# Antibody variants against a Kribbella immunity protein 35 domain

A helical lysine stood out on the target, an immunity protein 35 domain-containing protein from Kribbella. In the starting model, acidic side chains from both chains of an antibody Fv surrounded it.

Target sequence: MSVTEARTVLAAWLAQHSVAPDTWTPEALQGWHTSHAEEWIVFTSPGNANRLFLVADSNVFSFAPSELSLAKAVRAAREEGQR

Starting Fv: VH: EVQLVESGGGLVQPGGSLRLSCAASGFTISDYLMNWVRQAPGKGLEWVGEILSMRSRGTTHYAESVKGRFTISRDDSKNSLYLQMNSLKTEDTAVYYCAREGLDSSFDVPEDLPPVPWGQGTTVTVSS VL: DIVMTQTPLSLSVTPGQPASISCKSSQSLRASNIFTSLNWVLQKPGQSPQRLIYEGSNRLSGVPDRFSGSGSGTDFTLKISRVEAEDVGVYYCMQDLDLDTFGQGTKLEIK

This is the structural model for those sequences.
Amino acid sequence: MSVTEARTVLAAWLAQHSVAPDTWTPEALQGWHTSHAEEWIVFTSPGNANRLFLVADSNVFSFAPSELSLAKAVRAAREEGQR
Amino acid sequence: EVQLVESGGGLVQPGGSLRLSCAASGFTISDYLMNWVRQAPGKGLEWVGEILSMRSRGTTHYAESVKGRFTISRDDSKNSLYLQMNSLKTEDTAVYYCAREGLDSSFDVPEDLPPVPWGQGTTVTVSS
Amino acid sequence: DIVMTQTPLSLSVTPGQPASISCKSSQSLRASNIFTSLNWVLQKPGQSPQRLIYEGSNRLSGVPDRFSGSGSGTDFTLKISRVEAEDVGVYYCMQDLDLDTFGQGTKLEIK
């Protein structure tokens, strides 16, 4: 999955889960930091380092790194997918 | 207010068994990764094990020093975490803490989350 | 298991002076190219442990900015720019990349 595809998925997810849904477009996410963890693309908001988003296929998993490490979050997200 | 309270510690002989409890309030325990951590007298912290959230099938993992002897479980109806300790050794003498880690099931996570407290601990003494 | 080694094991510091604690892991703690599973935990006398730093360098809410974490890979440092009386206790580094493990602890005292 490309970062461009992941931005589309994340923007749609944020639009469904945000109080300001009209502000979430793939273009709004272009300034967000990205990295990779296994099959997941990891997004970090420039304004909130304590909120990460894992994106793979059509799934989004959100967590606070102060409460859950990225390594554990990836493991937890994989386990959810087996349901 | 998030709170964790450990109980069930006591004096037990080597080879004996004990079950520790951790009562959670202010959150639903099954939504989170939960840990047990221990501290022997005058020593440092040692991770004992974890249980993942129900969203992650409640999978458990253990430190090698306790694997096969200790079992972590939870009871969602009582919002409680348990540590069943069998075949106890003198090396298991410690204060036992439970601690919460996050598993986000919601998009509304505030930037300035308060620290999640550890419990106050419960003391286990294994002595002949 | 990932072994975490702290140095020094104790510090005695004059109030207002800096302190530095080193932590070395037996293998890399990188979870990705920009994320590192390294935490710093403080246990004050008579209290339960509390996390100060997550992901190598991020302070939790309420932790004073005189605390800073740095390092990457296998070598990490916690610095206190000006030690205060309330900073006494035992400091642990802790990895949460693979089955949590703690360093031995560093006892900080005021002299």
């Amino acid at each position: 999955m490309s970062v461009t595809e992941a931005r589309t998925v994340l923007a749609a997810w944020l639009a469904q889960h945000s109080v300001a849904p009209d502000t979430w477009t793939p273009e709004a996410l272009q300034g967000w930091h990205t990295s990779h963890a296994e099959e997941w693309i990891v997004f970090t908001s420039p304004g909130n380092a304590n909120r990460l988003f894992l994106v793979a296929d059509s799934n989004v998993f959100s967590f606070a790194p102060s409460e859950l490490s990225l390594a554990k979050a990836v493991r937890a997200a994989r386990e959810e997918g087996q349901r | 207010e998030v709170q964790l309270v450990e109980s069930g510690g006591g004096l037990v002989q080597p080879g004996g068994s004990l079950r520790l409890s951790c009562a959670a309030s202010g959150f639903t325990i099954s939504d989170y990764l939960m840990n047990w951590v221990r501290q022997a007298p005058g020593k440092g912290l040692e991770w004992v094990g974890e249980i993942l959230s129900m969203r992650s099938r409640g999978t458990t993992h253990y430190a090698e020093s306790v694997k096969g002897r200790f079992t972590i479980s939870r009871d969602d109806s009582k919002n409680s975490l348990y540590l069943q300790m069998n075949s106890l050794k003198t090396e298991d003498t410690a204060v036992y803490y439970c601690a919460r880690e996050g598993l986000d099931s919601s998009f509304d996570v505030p930037e300035d989350l308060p620290p999640v407290p550890w419990g106050q601990g419960t003391t286990v003494t294994v002595s002949s | 298991d990932i072994v975490m080694t702290q140095t020094p094991l104790s510090l005695s510091v004059t109030p207002g002076q800096p302190a530095s604690i080193s932590c070395k892991s037996s293998q890399s703690l990188r979870a990705s190219n920009i994320f590192t599973s390294l935490n710093w935990v403080l246990q004050k006398p008579g209290q339960s442990p509390q996390r100060l730093i997550y992901e190598g360098s991020n302070r939790l809410s309420g932790v004073p900015d005189r605390f800073s974490g740095s390092g990457s890979g296998t070598d990490f440092t916690l610095k206190i720019s000006r030690v205060e009386a309330e900073d006494v206790g035992v400091y642990y580094c802790m990895q949460d990349l693979d089955l949590d493990t703690f360093g031995q602890g560093t006892k900080l005292e005021i002299k």

All structures and binding outcomes here were computed, not measured. Numbering is sequential along each chain and follows no antibody scheme. Binder residues are marked heavy or light, and unmarked ones, such as that lysine, Lys72, belong to the target. Each variant was compared with its parent, the best design so far.

## Heavy V109T + light I34G

Predicted binding for heavy V109T + light I34G seemed level with the parent, which was kept. In CDR-H3, heavy Val109 had rested against Arg51, whereas threonine only grazed Asn48. In CDR-L1, glycine gave up the contact of light Ile34 with Ser35. Neither original contact appeared essential.

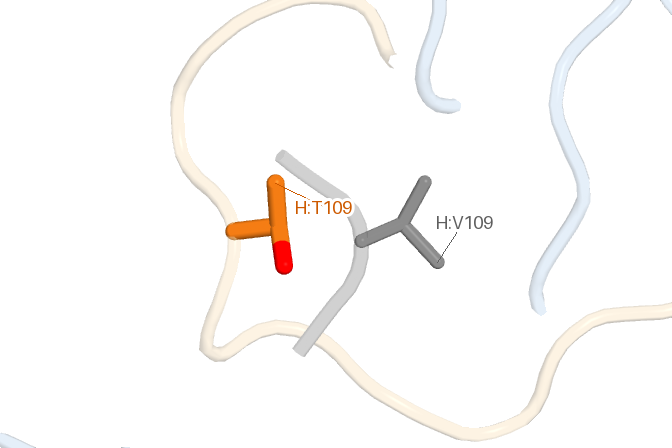
Heavy V109T, with the old binder laid onto the new pose, the old side chain gray and the new one orange; target residues, blue in close-ups, are too distant to be drawn here. In every panel, a dashed line is a polar contact in that particular model; only those that persist from model to model count as bonds in the text.

## Heavy L52R

Heavy L52R would probably improve binding, according to the model, and it was carried forward. This CDR-H2 leucine had no steady partner. Arginine formed a salt bridge with Glu79 and lay against Arg75 despite their like charges. Reaching this helix apparently outweighed losses elsewhere, including the salt bridge from heavy Glu50 to Lys72.

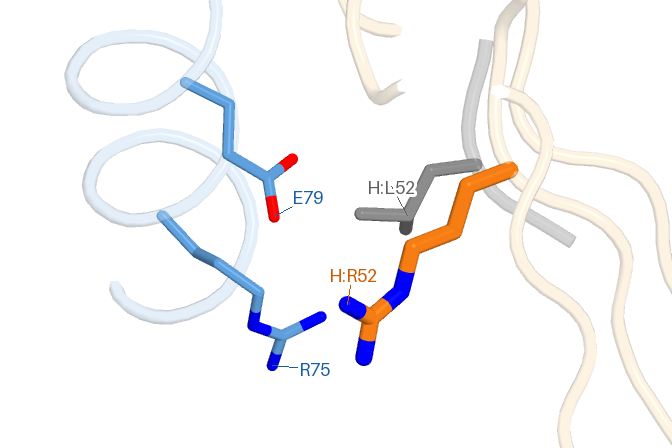
Heavy L52R with target Arg75 and Glu79.

## Heavy G102A

The heavy G102A variant was predicted to bind far worse and was dropped. The CDR-H3 glycine had shared a backbone hydrogen bond with Glu67, and with alanine the complex could not be modelled reliably. Even a methyl group may crowd such a close approach, or the loop may need a conformation that favors glycine.

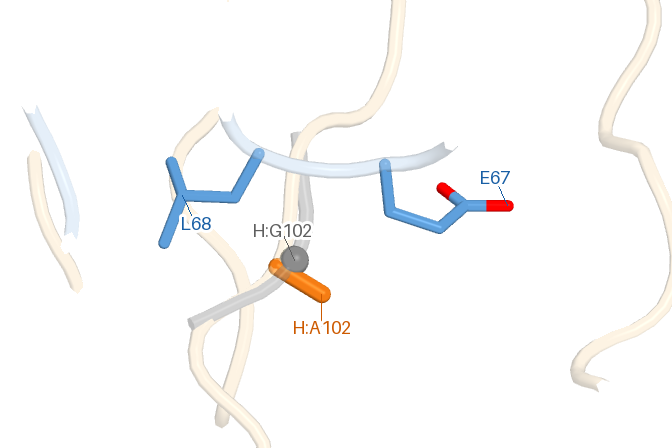
Heavy G102A with target Glu67 and Leu68.

## Heavy G102L + light N58E

Computed binding for heavy G102L + light N58E fell far below that of the parent, which stayed. No dependable pose emerged. Light Asn58 had only brushed Ala49, while heavy Gly102 had bonded to the Glu67 backbone. The alanine result made leucine the likelier cause, although the light mutation was not tested alone.

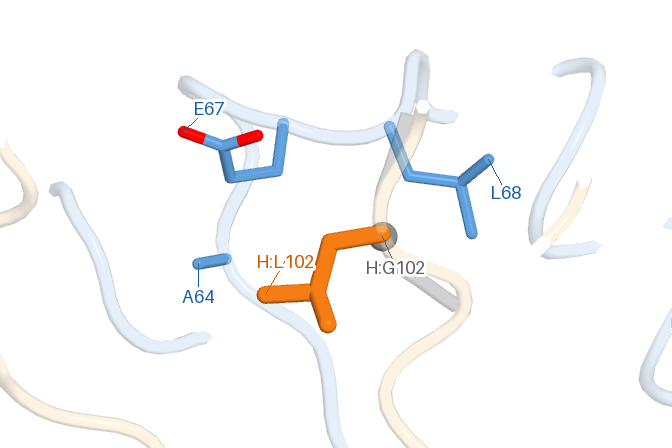
Heavy G102L with target Ala64, Glu67 and Leu68.

## Heavy E101D + L103G

Heavy E101D + L103G was expected to compromise binding severely and was set aside. Heavy Glu101 had paired with Lys72, and heavy Leu103 had packed against Leu68 and Ala76. The variant could not be placed with confidence. A shorter acid might miss the lysine, and glycine might loosen the loop, but the two effects were not separated.

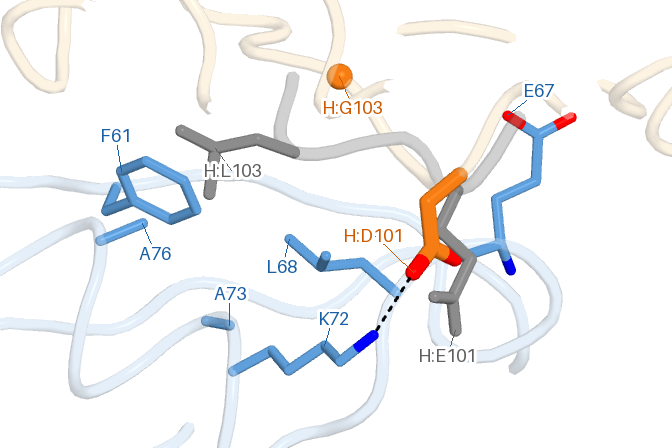
Heavy E101D + L103G with target residues including Leu68, Lys72 and Ala76.

## Light E55I

The light E55I variant bound worse in the prediction and was not kept. Isoleucine preserved this CDR-L2 position's packing against Pro65 but lost the glutamate's hydrogen bond to the Leu70 backbone. Leaving that backbone group without its partner may have cost more than new bonds between heavy Asp104 and Ser62 returned.

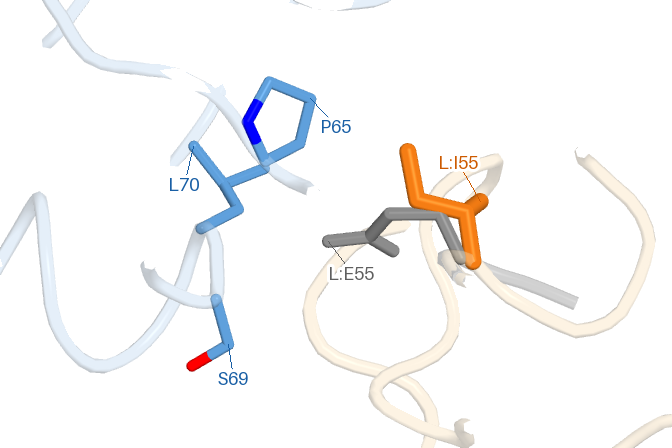
Light E55I with target Pro65, Ser69 and Leu70.

## Heavy G102M

Predicted binding for heavy G102M was far lower, so glycine remained. In place of a complex with a backbone bond to Glu67, there was no trustworthy pose. Flexible methionine fared like alanine, suggesting that this position had little tolerance for a side chain.

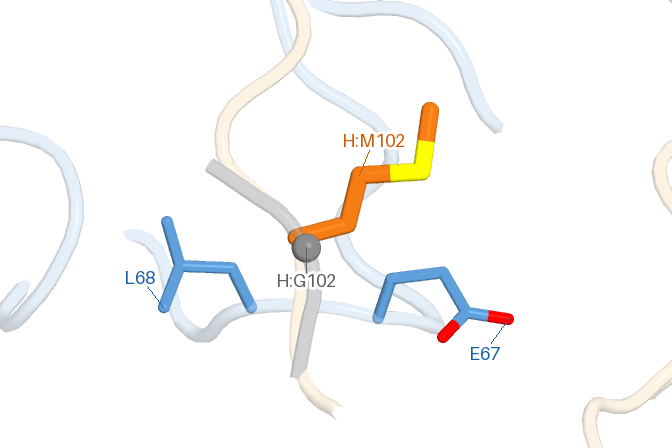
Heavy G102M with target Glu67 and Leu68.

## Heavy R52W + V109W

Heavy R52W + V109W was expected to improve binding, and this variant became the parent. Heavy Trp52 gave up the Glu79 salt bridge but lay across Lys72, Arg75 and Ala76, with no like charge beside Arg75. Heavy Trp109 exchanged Arg51 for Trp24, Trp32, Ser45 and Phe53. Broader packing by either ring could explain the gain.

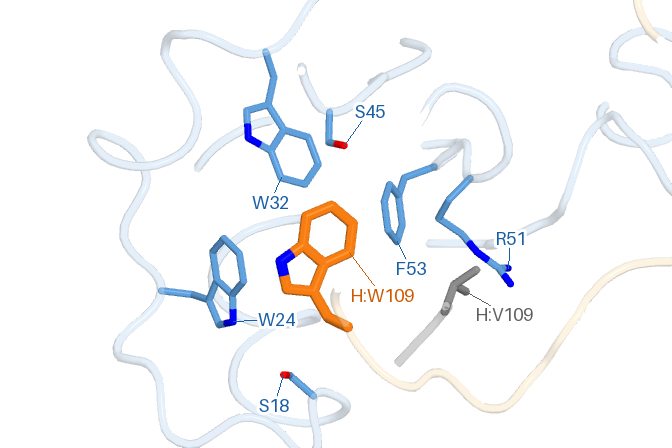
Heavy V109W, with the old binder laid onto the new pose, among target residues including Trp24, Trp32, Ser45 and Phe53.

## Heavy D104V + W109V

The heavy D104V + W109V variant was modelled to bind better and replaced the parent. Heavy Asp104 had made a salt bridge with Arg51 and a backbone bond with Ser62. Valine instead nestled among Phe61, Phe63, Ala73 and Ala76, while heavy Ser105 took over the Ser62 bond. Heavy position 109, back to valine, lost its aromatic contacts and only skimmed Arg51 and Ser62. Nonpolar burial of heavy Val104 plausibly helped, but neither mutation was isolated.

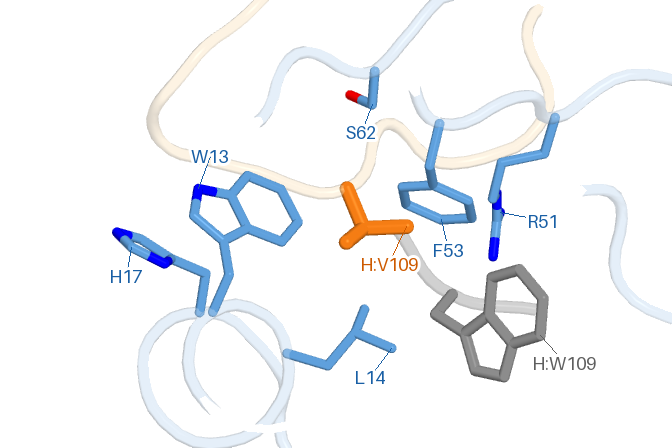
Heavy W109V, with the old binder laid onto the new pose, near target residues including Trp13, Arg51, Phe53 and Ser62.

## Heavy L103R

Computed binding for heavy L103R seemed higher than for the parent, and the mutation was kept. Leucine and arginine alike made only glancing contact with Ser62, Phe63 and Leu68, so local contacts did not explain the result. The benefit may have been indirect, since heavy Arg57 gained a salt bridge with Glu79 and heavy Pro110 met Phe63.

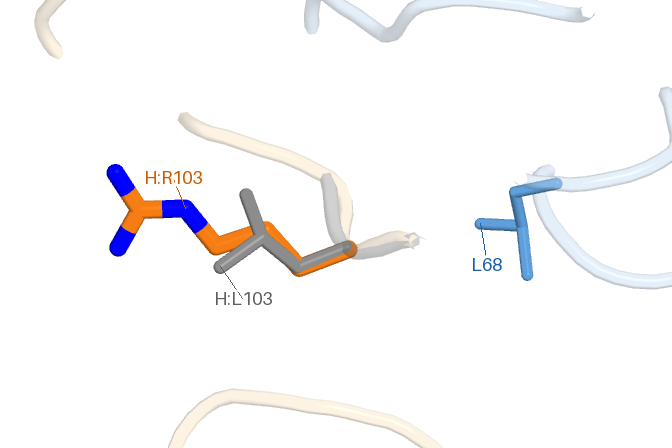
Heavy L103R with target Leu68.

## Light Y54R + L99G

Light Y54R + L99G would probably compromise binding, the model indicated, so the parent stood. Arginine kept the framework tyrosine's packing against Pro65 and Ser66 and added a hydrogen bond to the Pro65 backbone. In CDR-L3, the bond from the light Leu99 backbone to Lys72 disappeared, and light Phe35 in CDR-L1 also left Val42. Glycine may have loosened its loop, though either mutation could be responsible.

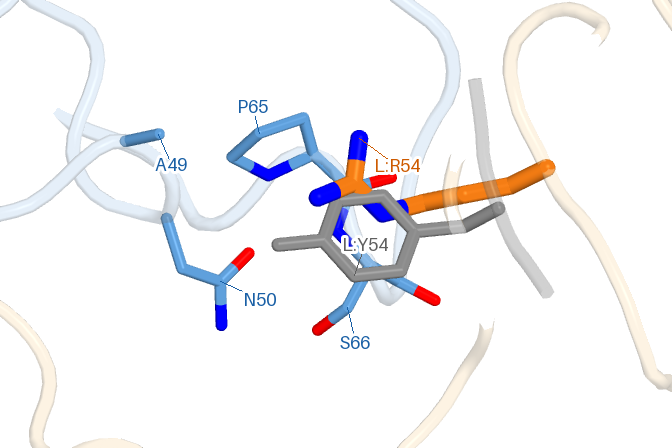
Light Y54R with target Ala49, Asn50, Pro65 and Ser66.

## Heavy W52Y + V109I

The heavy W52Y + V109I variant was predicted to bind worse and was dropped. Tyrosine retained Arg75 and Ala76 but lost the tryptophan's contact with Lys72, which also lost its bond to light Leu99. Heavy Val109 by now packed against Trp13, Arg51 and Phe53, and isoleucine added Ser18. Poorer coverage of Lys72 was a plausible cause, although the bulkier isoleucine could not be ruled out.

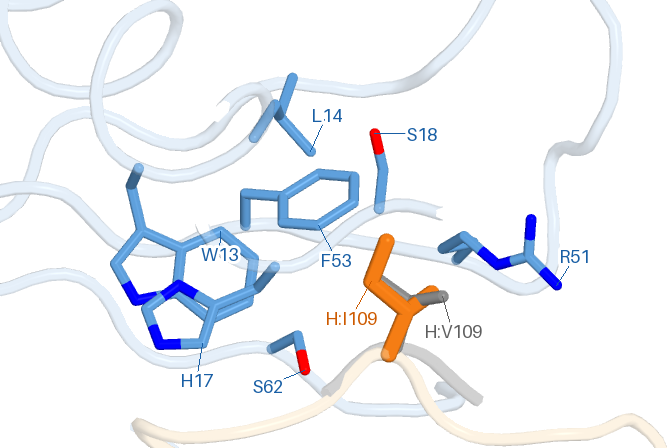
Heavy V109I with target residues including Trp13, Ser18, Arg51 and Phe53.

## Heavy S56F

Modelled binding for heavy S56F was lower than for the parent, and serine stayed. Serine had scarcely reached Ala76, Glu79 and Glu80. Phenylalanine settled against Ala76 and Glu79, but heavy Trp52 lost Arg75 and Ala76, and heavy Leu33 lost Lys72. The two rings probably competed for the same stretch of helix.

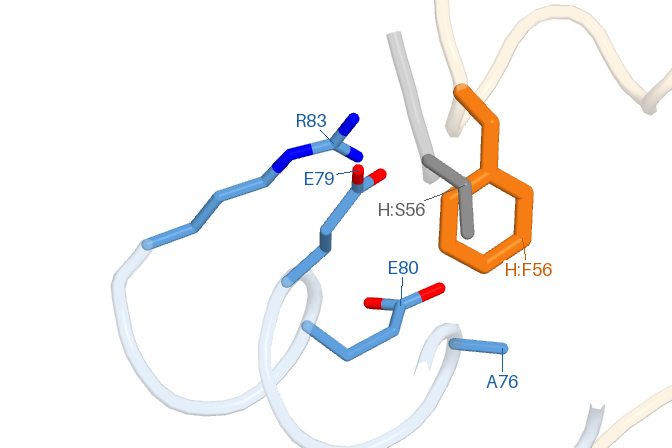
Heavy S56F with target Ala76, Glu79, Glu80 and Arg83.

## Heavy V104F

Heavy V104F was expected to compromise binding severely and was rejected. Phenylalanine kept the valine's contacts with Phe61, Ala73 and Ala76, lost Phe63, and reached Leu68 and Ala77. Meanwhile heavy Leu33, Trp52 and Arg57 parted from the target's Lys72, Arg75 and Glu79, respectively. The ring was probably too large to fit without displacing its neighbors.

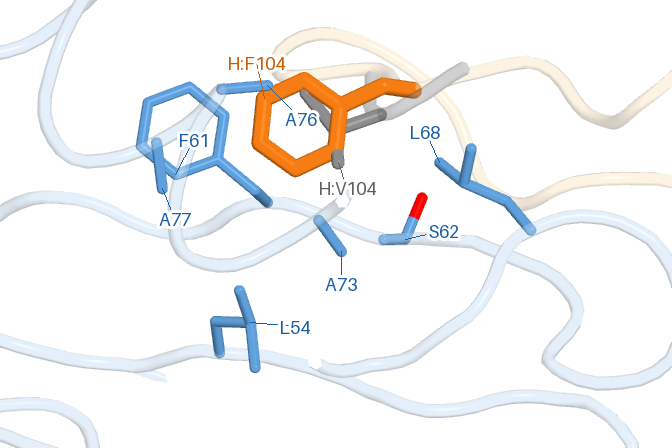
Heavy V104F with target residues including Phe61, Leu68, Ala73, Ala76 and Ala77.

## Heavy S105L + light Y54I

The heavy S105L + light Y54I variant bound worse in the model and was not adopted. Heavy Leu105 kept the serine's backbone bond with Ser62, and light Ile54 sat against Pro65 and Ser66 as tyrosine had. The contacts did not explain the decline.

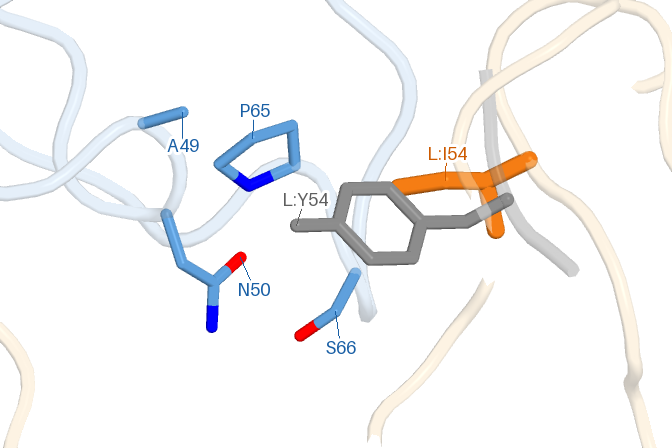
Light Y54I with target Ala49, Asn50, Pro65 and Ser66.

## Heavy R57Y

Predicted binding for heavy R57Y seemed level with the parent, so arginine was retained. Tyrosine replaced the Glu79 salt bridge with packing against the same residue. Heavy Ser56 gained a hydrogen bond to Glu79 and heavy Val104 reached Glu80, which may have offset the lost charge pair.

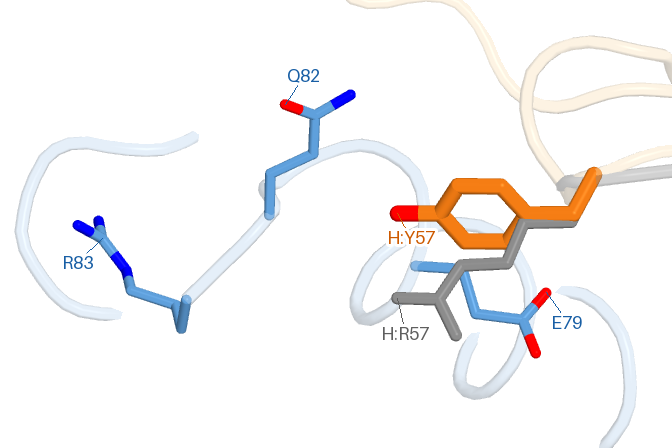
Heavy R57Y with target Glu79, Gln82 and Arg83.

## Light F35Y

Light F35Y was expected to leave binding about the same, and the parent was kept. Both rings lay against Val42, Leu52 and Leu70. This nonpolar patch apparently accepted the added hydroxyl without rewarding it.

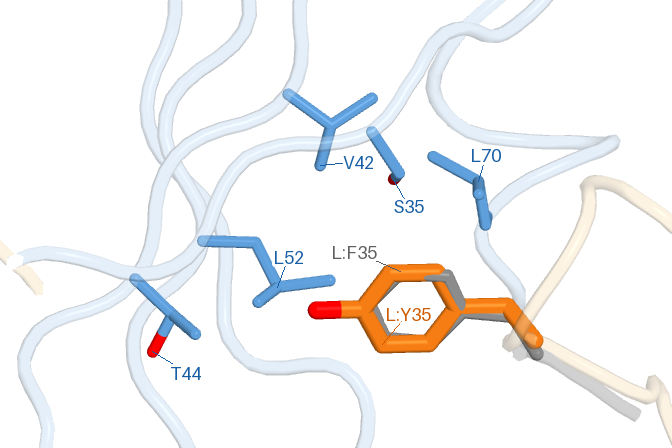
Light F35Y with target residues including Val42, Leu52 and Leu70.

## Heavy R103M + V104W

The heavy R103M + V104W variant was predicted to bind far worse and was discarded. Methionine, like arginine, hardly touched the target. Tryptophan contacted Phe61, Leu68 and Ala76 but lost the valine's hold on Phe63 and Ala73. Heavy Arg55 also left Glu80, and heavy Arg57 lost its Glu79 salt bridge. The resemblance to heavy V104F suggested overcrowding, though losing heavy Arg103 may have contributed.

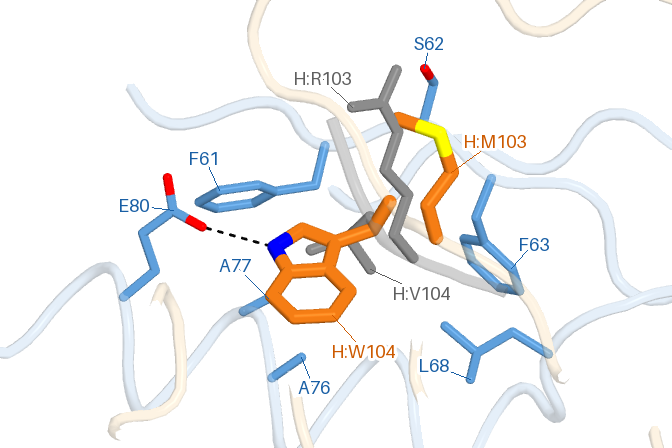
Heavy R103M + V104W with target residues including Phe61, Phe63, Leu68 and Ala76.

## Heavy L52W + L103R + D104V

The best design overall was the parent established by heavy L103R. It differed from the start by heavy L52W + L103R + D104V, had a confidently modelled interface, and was predicted to bind far better.

Final Fv: VH: EVQLVESGGGLVQPGGSLRLSCAASGFTISDYLMNWVRQAPGKGLEWVGEIWSMRSRGTTHYAESVKGRFTISRDDSKNSLYLQMNSLKTEDTAVYYCAREGRVSSFDVPEDLPPVPWGQGTTVTVSS VL: DIVMTQTPLSLSVTPGQPASISCKSSQSLRASNIFTSLNWVLQKPGQSPQRLIYEGSNRLSGVPDRFSGSGSGTDFTLKISRVEAEDVGVYYCMQDLDLDTFGQGTKLEIK

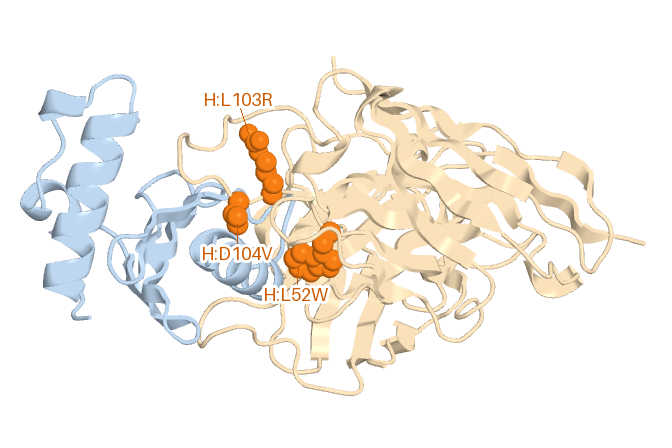
The whole final complex, with the target pale blue, the binder pale orange and the side chains that differ from the start as orange spheres.

In CDR-H3, the predictions favored a close, compact fit: glycine at heavy 102 beside Glu67, and a small nonpolar side chain, valine, at heavy 104 among Phe61, Phe63, Ala73 and Ala76. Arginine was preferred to leucine at heavy 103 for unclear reasons. Along the target helix, they favored a long or broad side chain at heavy 52, where the best design carried tryptophan. Neither that tryptophan nor the valine was introduced alone.

Around this core, the favored design paired heavy Glu101 and light Asp100 with Lys72, and heavy Arg100 with Glu67. Either phenylalanine or tyrosine at light 35 covered Val42, Leu52 and Leu70, and either arginine or tyrosine at heavy 57 met Glu79.

The predictions argued most strongly against replacing heavy Gly102, placing a large aromatic at heavy 104, or trimming heavy 101 and 103 together. They also disfavored phenylalanine at heavy 56 and isoleucine in place of light Glu55. Added bulk tended to cost predicted affinity when it pulled neighboring residues off the target helix.